# A nanobody against an archaeal EF1B nucleotide exchange domain

The target is an archaeal protein containing the guanine nucleotide exchange domain of the translation elongation factor EF1B beta/delta subunit.

Target sequence: MGKVLTRLKVFPEEGTDLNELLERVKSVPGNNTAKIEDYVFGVKIIIASFVCEDSAAHDFEEEVKKVPGVSEVQVEEVGLIT

Starting nanobody, numbered sequentially along the chain rather than by an antibody scheme: QVQLVESGGGSVQAGGSLRLSCAASGSDFADLPIGWYRQAPGKQRELVAAIFPNGFTNYADFVKGRFTISRDNAKNTVYLQMNSLKPEDTAVYYCKALEVGSRGYYGGEEYWGQGTQVTVSS

In silico complex, binder last:
């Protein structure tokens, strides 16, 4: 029985308070880590990881995309971490 | 290898508009984040606007509301619509493309165009 890690780049909507968005992302069930990072072209994003059981498929990309203040989501990595 | 060609520069009076184009070739355009920079004489090159493959955009504070960046993947082109131009917008405008690195940040090559002159007279 294994665990799956999903790591996402979370792009905020313009005008969104990043600290408030970070807390909303952390509230998504399965959140493992989340932090604000400097990206490229002067952009700040949230890098967030999520863990679920292998047997309990989650689409964290779609779940996080529904979070208020999220403009776009990009999957960085998906893998087993047992 | 990516090649970038800027066009659309020129001279306008204050309050006028220009649309800059950055045509890309030599790679999968849909995967490239592309940004516009500008450099006035004696100044450092500074970010103006950027657009990412997922549609996300970022603008420098000084541009707020006056410029709009967009992309047309069918034409492999990024546009910068510049409205309400001011004399301080006078600069050479460059487009920059970044290849995506394997770990979610750009550890790949950066590419610059040759630049296009924008001159705004009062």
């Amino acid at each position: 029985m294994g665990k799956v890690l999903t790591r996402l780049k979370v792009f905020p909507e313009e005008g969104t308070d990043l600290n408030e968005l970070l807390e909303r992302v952390k509230s998504v069930p399965g959140n493992n880590t989340a932090k604000i990072e400097d990206y490229v072209f002067g952009v700040k994003i949230i890098i967030a990881s999520f863990v679920c059981e292998d047997s309990a498929a989650h689409d964290f990309e779609e779940e996080v995309k529904k979070v208020p203040g999220v403009s776009e989501v990009q999957v960085e990595e998906v893998g087993l971490i047992t | 290898q990516v090649q970038l060609v800027e066009s659309g520069g020129g001279s306008v009076q204050a309050g006028g508009s220009l649309r800059l184009s950055c045509a890309a070739s030599g790679s999968d355009f849909a995967d490239l984040p592309i940004g516009w920079y500008r450099q006035a004489p004696g100044k450092q090159r500074e970010l103006v606007a950027a657009i990412f493959p997922n549609g996300f955009t970022n603008y420098a504070d000084f541009v707020k509301g006056r410029f709009t960046i967009s992309r047309d993947n069918a034409k492999n082109t990024v546009y910068l619509q510049m409205n309400s131009l001011k004399p301080e917008d006078t600069a050479v405008y460059y487009c920059k493309a970044l290849e995506v690195g394997s770990r979610g940040y750009y550890g790949g090559e950066e590419y610059w165009g040759q630049g296009t002159q924008v001159t705004v007279s009062s």

All structures and outcomes described here are computed predictions, and none has been measured in an experiment.

## The CDR2 and CDR3 edges of the interface

Trial 1 makes the binder replacements N54V and S102P, and the pair is predicted to be beneficial. In CDR2, N54 rests against target E72 alone, whereas V54 also reaches target F11 and Q74, and binder F56 gains a contact with target S71. A small, branched hydrophobic side chain plausibly suits the F11 ring better than an amide does. Position 102 in CDR3 makes no lasting contact either way, but proline could stiffen the loop, so the credit cannot be divided. Both replacements are carried forward.

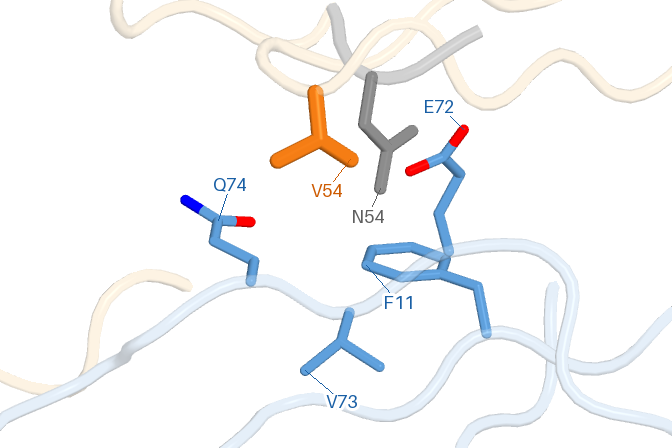
N54V beside target F11, E72, V73 and Q74, with the old side chain in gray, the new one in orange and target residues in blue. These views use one predicted model apiece and draw its polar contacts as dashes; only those that persist from model to model count as bonds in the text.

Trial 2 tries R103H in CDR3, which is predicted to be neutral. The arginine only grazes target R7 and E76, and the shorter histidine grazes E76 alone. There seems to be little interaction to lose, and R103 stays.

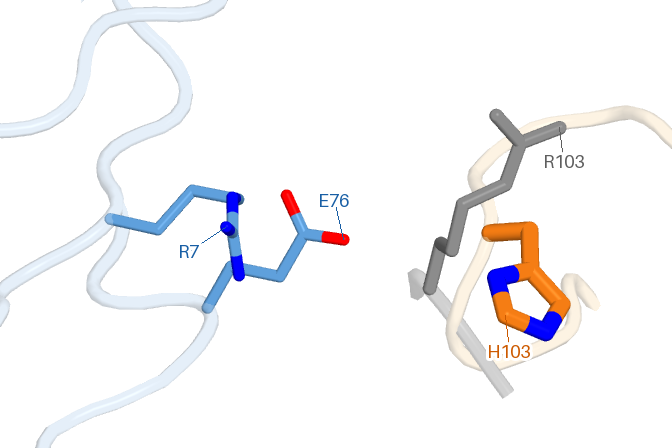
R103H with target R7 and E76.

Trial 3 combines G35S with R103Y, and predicted affinity is lower. Serine brings CDR1 position 35 against target F41, which glycine hardly reaches. Y103 finds no steady partner, and binder Y105 loses its contact with target Y39. Crowding near F41 or a shift in CDR3 could be responsible, and neither replacement is kept.

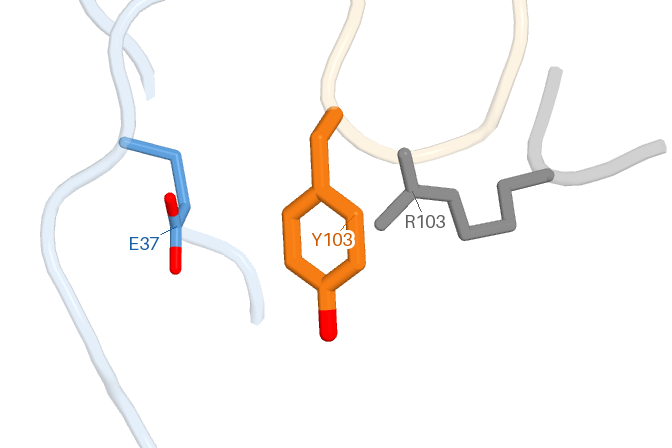
R103Y with target E37, the old binder superimposed on the new pose.

## The hydrophobic patch around target F41 and F11

In trial 4, L98I, the modelled interface improves. Both side chains at this CDR3 position lie against target V40 and F41, and binder P33 now meets V40 as well. Isoleucine keeps the size and hydrophobicity of leucine but branches closer to the backbone, so the gain is probably a matter of shape. I98 joins the best design so far.

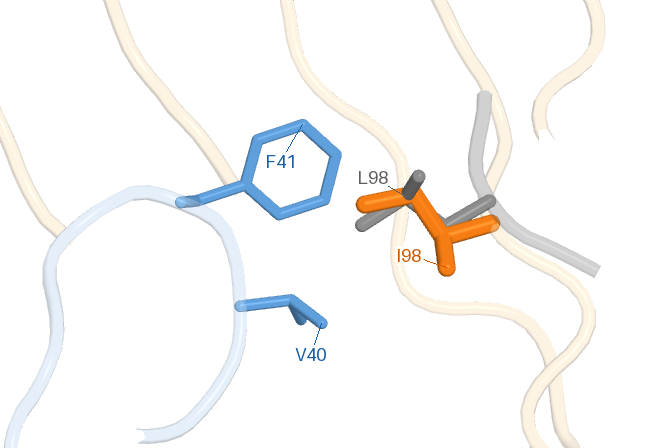
L98I with target V40 and F41.

Trial 5 makes F56L in CDR2 and comes out behind in the prediction. The phenylalanine spans target F11, V43, S71 and E72, while leucine only brushes F11, P12 and V43. Binder F52 also loses its contact with target F11. The broad aromatic ring appears both to cover this surface and to support the packing next to it, and F56 is retained.

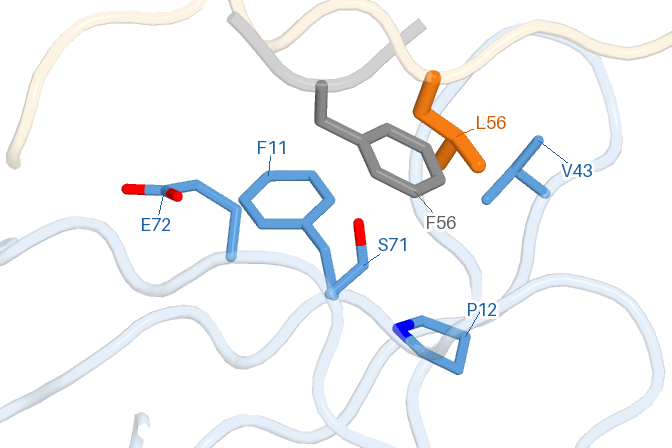
F56L among target F11, P12, V43, S71 and E72.

Trial 6, I34M in CDR1, leaves predicted affinity about the same. Either residue makes only marginal contact with target F41, which may be why exchanging one hydrophobic side chain for another matters little. A contact appears between binder K64 and target E14 without evident benefit, and the replacement is not adopted.

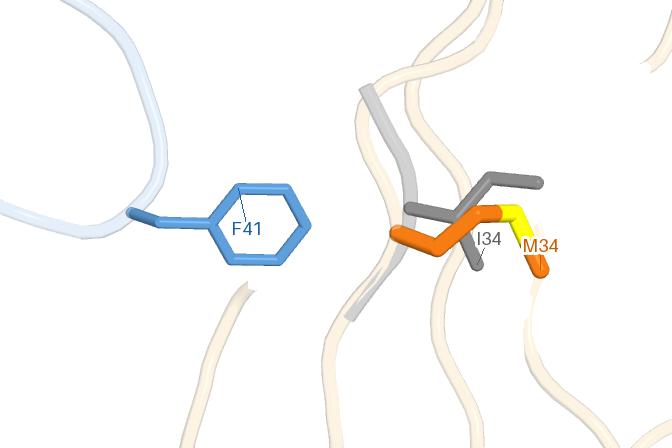
I34M near target F41.

Trial 7 brings together F52A, G104L and Y105H, and is predicted to be strongly deleterious. In the best design so far, F52 in CDR2 touches target F11, Y39, V40, F41 and V43. In CDR3, G104 skims target Y39 and Y105 leans on target I47. The variant cannot be placed reliably, so its contacts are unknown. Removing the central F52 ring is a plausible cause, although the CDR3 changes may contribute. All three are dropped.

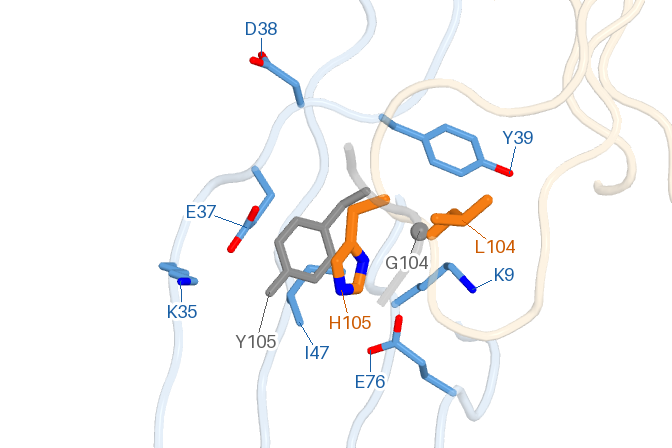
Y105H and G104L with target residues including E37, Y39, I47 and E76.

With G35K and A50L in trial 8, predicted affinity is much lower. Binder G35 lies just within reach of target F41, and A50 in CDR2 sits directly against it. The variant has no dependable binding geometry. These small residues probably leave room for the target's ring, room that lysine and leucine would take up, with lysine also bringing a charge into nonpolar surroundings. Both small residues stay.

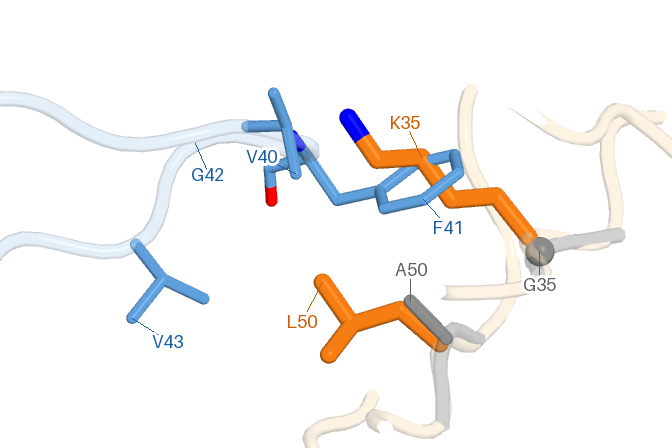
G35K and A50L overlaid on the earlier design's pose, with target V40, F41, G42 and V43.

Trial 9 introduces P33F, F56L and Y105K, and falls far behind in the prediction. Beforehand, P33 in CDR1 lies on target V40 and F41, F56 covers the patch around target F11, and Y105 meets target I47. No trustworthy pose shows what the new residues do. F56L is already unfavorable alone, and the larger loss here suggests an added cost from bulk at 33, charge at 105, or both. None is kept.

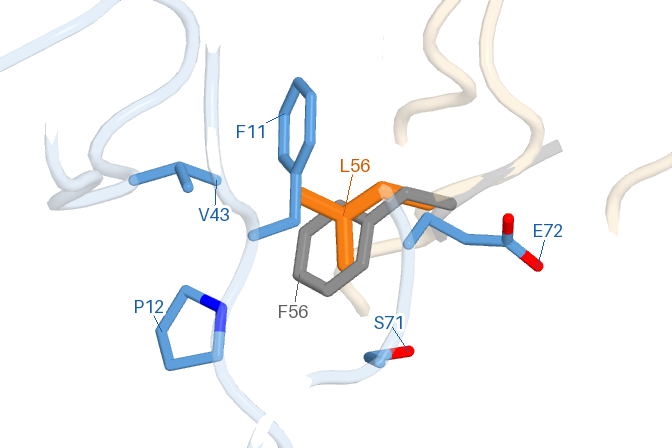
F56L overlaid on the earlier design's pose, with target F11, V43, S71 and E72.

## The rim around target Y39, V40 and Q74

Trial 10 pairs Y106H with G108Y in CDR3, and the predicted effect is neutral. Position 106 has no persistent contact with either side chain. The new Y108 reaches target V40, while binder Y105 comes away from target I47, so a gain and a loss may cancel. The best design so far is unchanged.

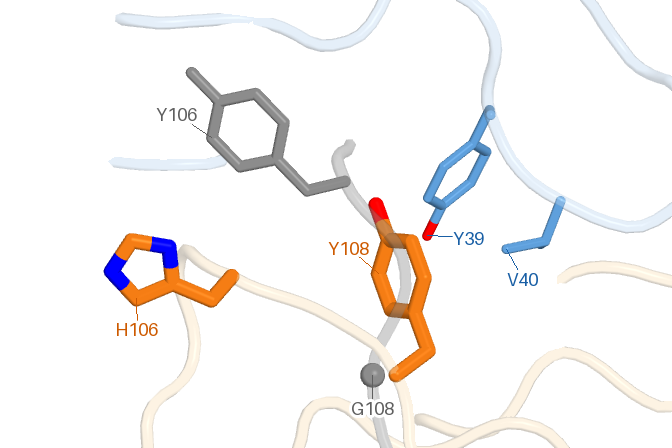
G108Y and Y106H with target Y39 and V40.

Trial 11 makes P33M, P53T and Y105I, and comes out level in the prediction. M33 keeps proline's contacts with target V40 and F41 and adds Y39. In CDR2, T53 forms a hydrogen bond to target Q74, which P53 scarcely touches, and I105 takes over tyrosine's contact with target I47. The added contacts bring no net advantage, for reasons they do not reveal, and the set is left aside.

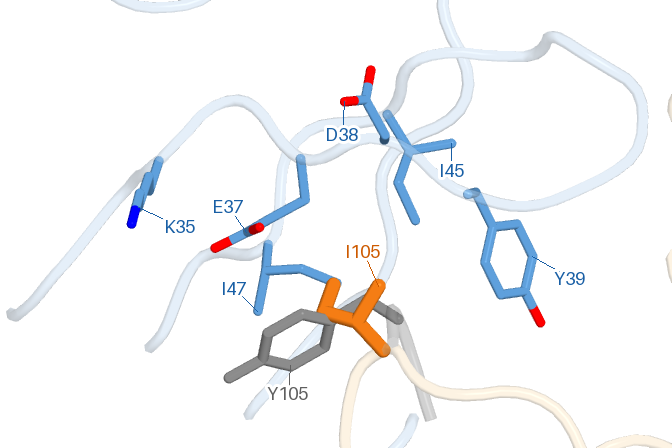
Y105I with target residues including Y39, I45 and I47.

In trial 12, with P53L, F56L and N58S all in CDR2, the modelled interface deteriorates. N58 hydrogen-bonds to the backbone of target F41 and rests on V43, while the shorter serine loses that bond and hardly reaches V43. L56 holds target F11 and E72 but gives up V43 and S71, and L53 only skims E72 and Q74. Binder F52 and V54 both lose target F11, and V54 also loses E72. The whole loop seems to loosen, but with F56L present the cost of the lost hydrogen bond cannot be isolated. None is carried forward.

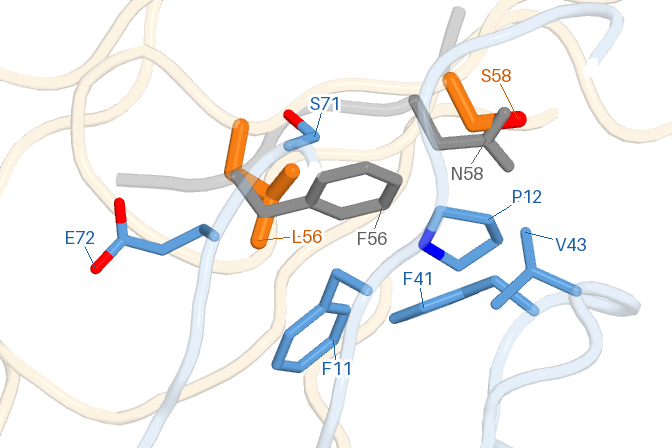
F56L and N58S with target F11, P12, F41, V43, S71 and E72.

Trial 13, V100I with R103M in CDR3, is predicted to be neutral. The larger isoleucine turns a faint contact with target Y39 and V40 into proper packing, while methionine gives up arginine's slight contact with target E76. As in trials 10 and 11, extra packing on this rim comes with no overall gain, and neither replacement is adopted.

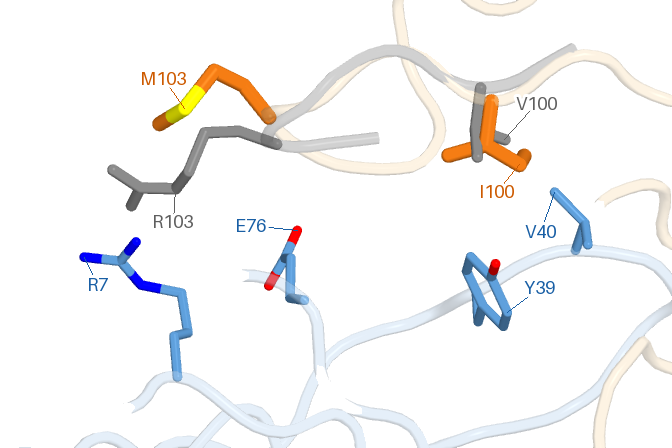
V100I and R103M with target R7, Y39, V40 and E76.

## The target F41 loop and the acidic strand at E76 and E77

Trial 14 combines G35A, F52L and R103D, and predicted affinity is far lower. The variant has no reliable pose, so only the old contacts offer clues. Alanine adds a methyl group close to target F41, leucine removes the ring that bridges target F11 and the F41 loop, and aspartate puts a negative charge where arginine approaches target E76. Any of these could contribute, and all are discarded.

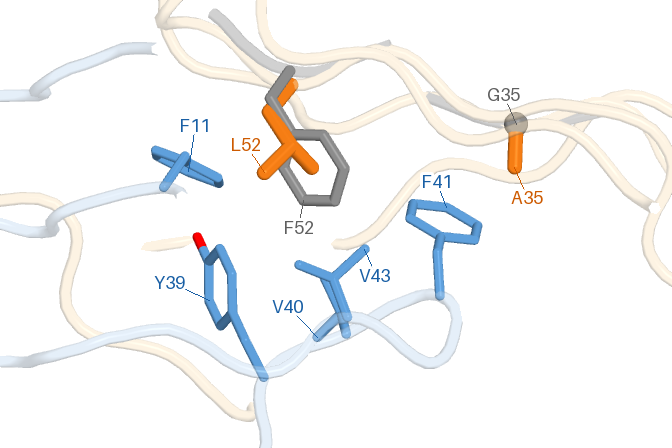
F52L and G35A overlaid on the earlier design's pose, with target F11, Y39, V40, F41 and V43.

Trial 15 makes G35L, R103D and Y105L, a set predicted to be strongly deleterious. The original residues lie by target F41, E76 and I47 respectively, and only Y105 makes firm contact. Again no convincing complex emerges. This trial shares with trial 14 both a side chain at 35 and an aspartate at 103, so crowding of F41 and repulsion from the acidic strand remain possible explanations. The best design so far stands.

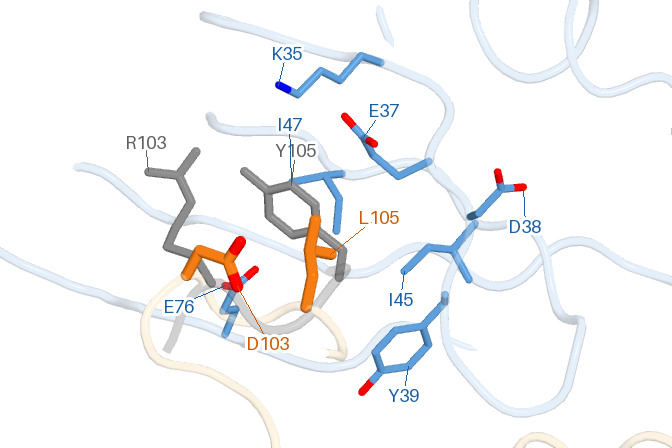
Y105L and R103D overlaid on the earlier design's pose, with target residues including Y39, I47 and E76.

Trial 16 returns to R103H, now in a design carrying I98, and predicted affinity is essentially unchanged. Arginine's glancing contact with target E76 disappears, and histidine finds no stable substitute. The positive charge of arginine therefore looks dispensable, but the replacement is not taken up.

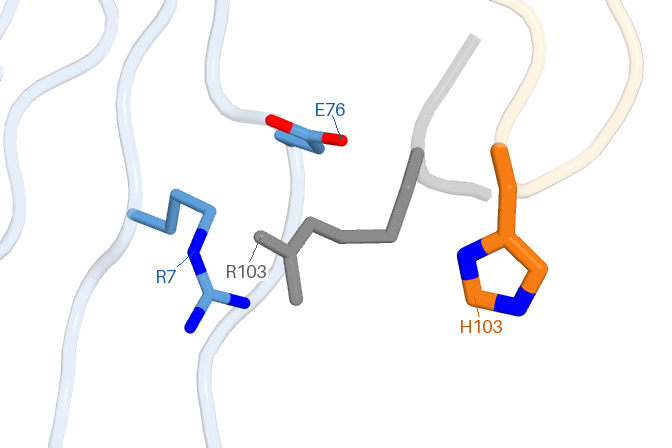
R103H near target R7 and E76.

Trial 17 alters CDR2 with F52L, P53K and F56L, and comes out behind in the prediction. L52 retains target F11, Y39, V40 and V43 but loses F41. L56 lies on only target P12 and V43, and K53 loses proline's light touch on Q74. Binder V54 and N58 come away from target Q74 and V43 respectively. New hydrogen bonds from binder T57 to target E14 apparently fail to make up for the thinner packing, and the set is dropped. Because a pose survives here, F52L alone seems unlikely to explain the larger loss in trial 14.

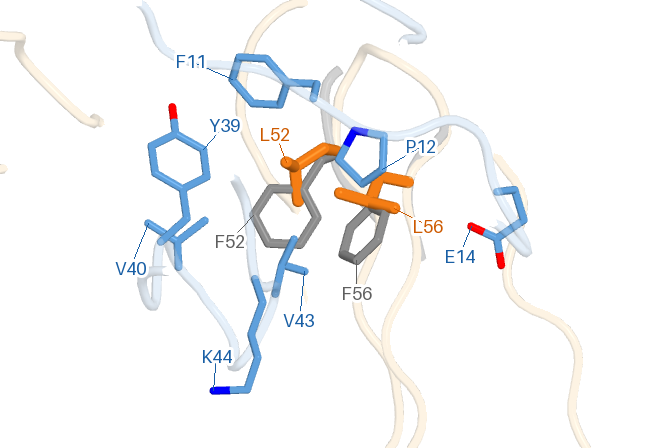
F52L and F56L with target residues including F11, P12, E14 and V43, the old binder superimposed on the new pose.

Trial 18 combines P33D, I34M and R103H, and predicted affinity is higher. D33 keeps proline's contacts with target V40 and F41, and adds both packing and a hydrogen bond with Y39. M34, like isoleucine, barely reaches target F41. H103 trades arginine's faint contact with target E76 for a hydrogen bond to E77.

A carboxylate is a good acceptor for a tyrosine hydroxyl, and histidine can donate a hydrogen bond to glutamate, so both new pairings make chemical sense. I34M and R103H are each neutral alone, which points toward P33D or an effect of the combination, but P33D is not tested by itself. All three are carried forward.

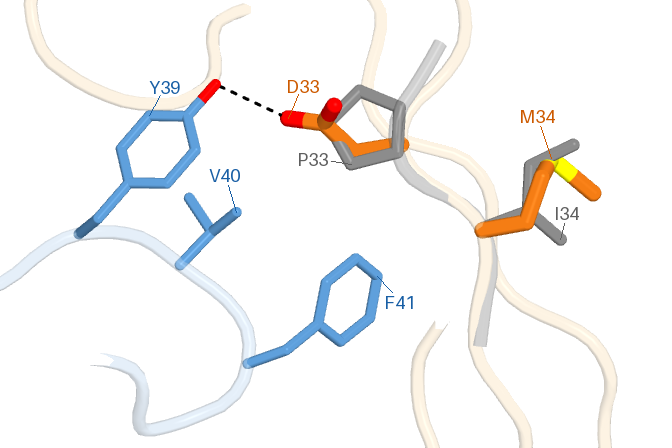
P33D and I34M with target Y39, V40 and F41.

In trial 19, with D33R, V54L and F56E, the modelled interface deteriorates sharply. No pose is dependable enough to show new contacts. Arginine replaces the short acidic partner of target Y39 with a long positive one, and leucine enlarges the residue fitted against target F11, E72 and Q74. Glutamate removes the F56 ring and would place a negative charge by target F11, V43 and E72, a likely mismatch. The individual costs cannot be separated, and none of the three is kept.

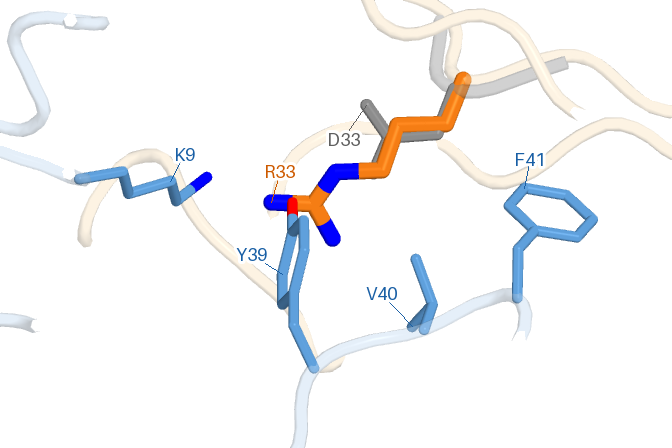
D33R overlaid on the earlier design's pose, with target K9, Y39, V40 and F41.

## The whole interface

The best design overall is that of trial 18, carrying P33D, I34M, N54V, L98I, S102P and R103H. It comes out far ahead of the starting nanobody in the prediction, and its interface is modelled with moderate confidence.

Final sequence: QVQLVESGGGSVQAGGSLRLSCAASGSDFADLDMGWYRQAPGKQRELVAAIFPVGFTNYADFVKGRFTISRDNAKNTVYLQMNSLKPEDTAVYYCKAIEVGPHGYYGGEEYWGQGTQVTVSS

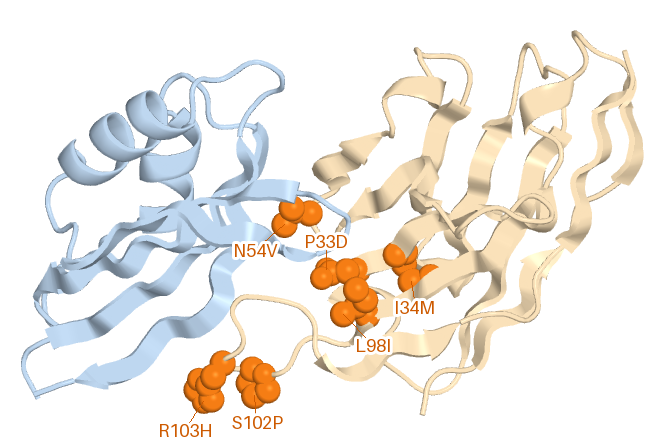
The whole final complex, with the target in pale blue, the binder in pale orange and side chains that differ from the start as orange spheres.

The predictions favor a binder that surrounds target F41 and covers the neighboring surface at V40, V43 and F11. Framework Y37 and L47 enclose F41 together with binder D33, A50, F52, K96 and I98, while N58 hydrogen-bonds to its backbone. Isoleucine is preferred to leucine at 98, and phenylalanine to leucine at 56. Evidence from combined replacements also favors an aromatic ring at 52, a compact hydrophobic residue at 54, and keeping G35, A50 and N58.

At the rim, the favored design has hydrogen-bonding side chains, with D33 facing target Y39 and H103 facing target E77, while Y105 lies against target R7, I47 and E76. Variants that add hydrophobic packing through binder 100 or 108 bring no predicted gain. The predictions argue against shrinking the CDR2 rings, adding side-chain bulk at 35 or 50, and placing acidic residues at 56 or 103 near the target's glutamates, although all of these warnings except the one against F56L rest on trials with several replacements.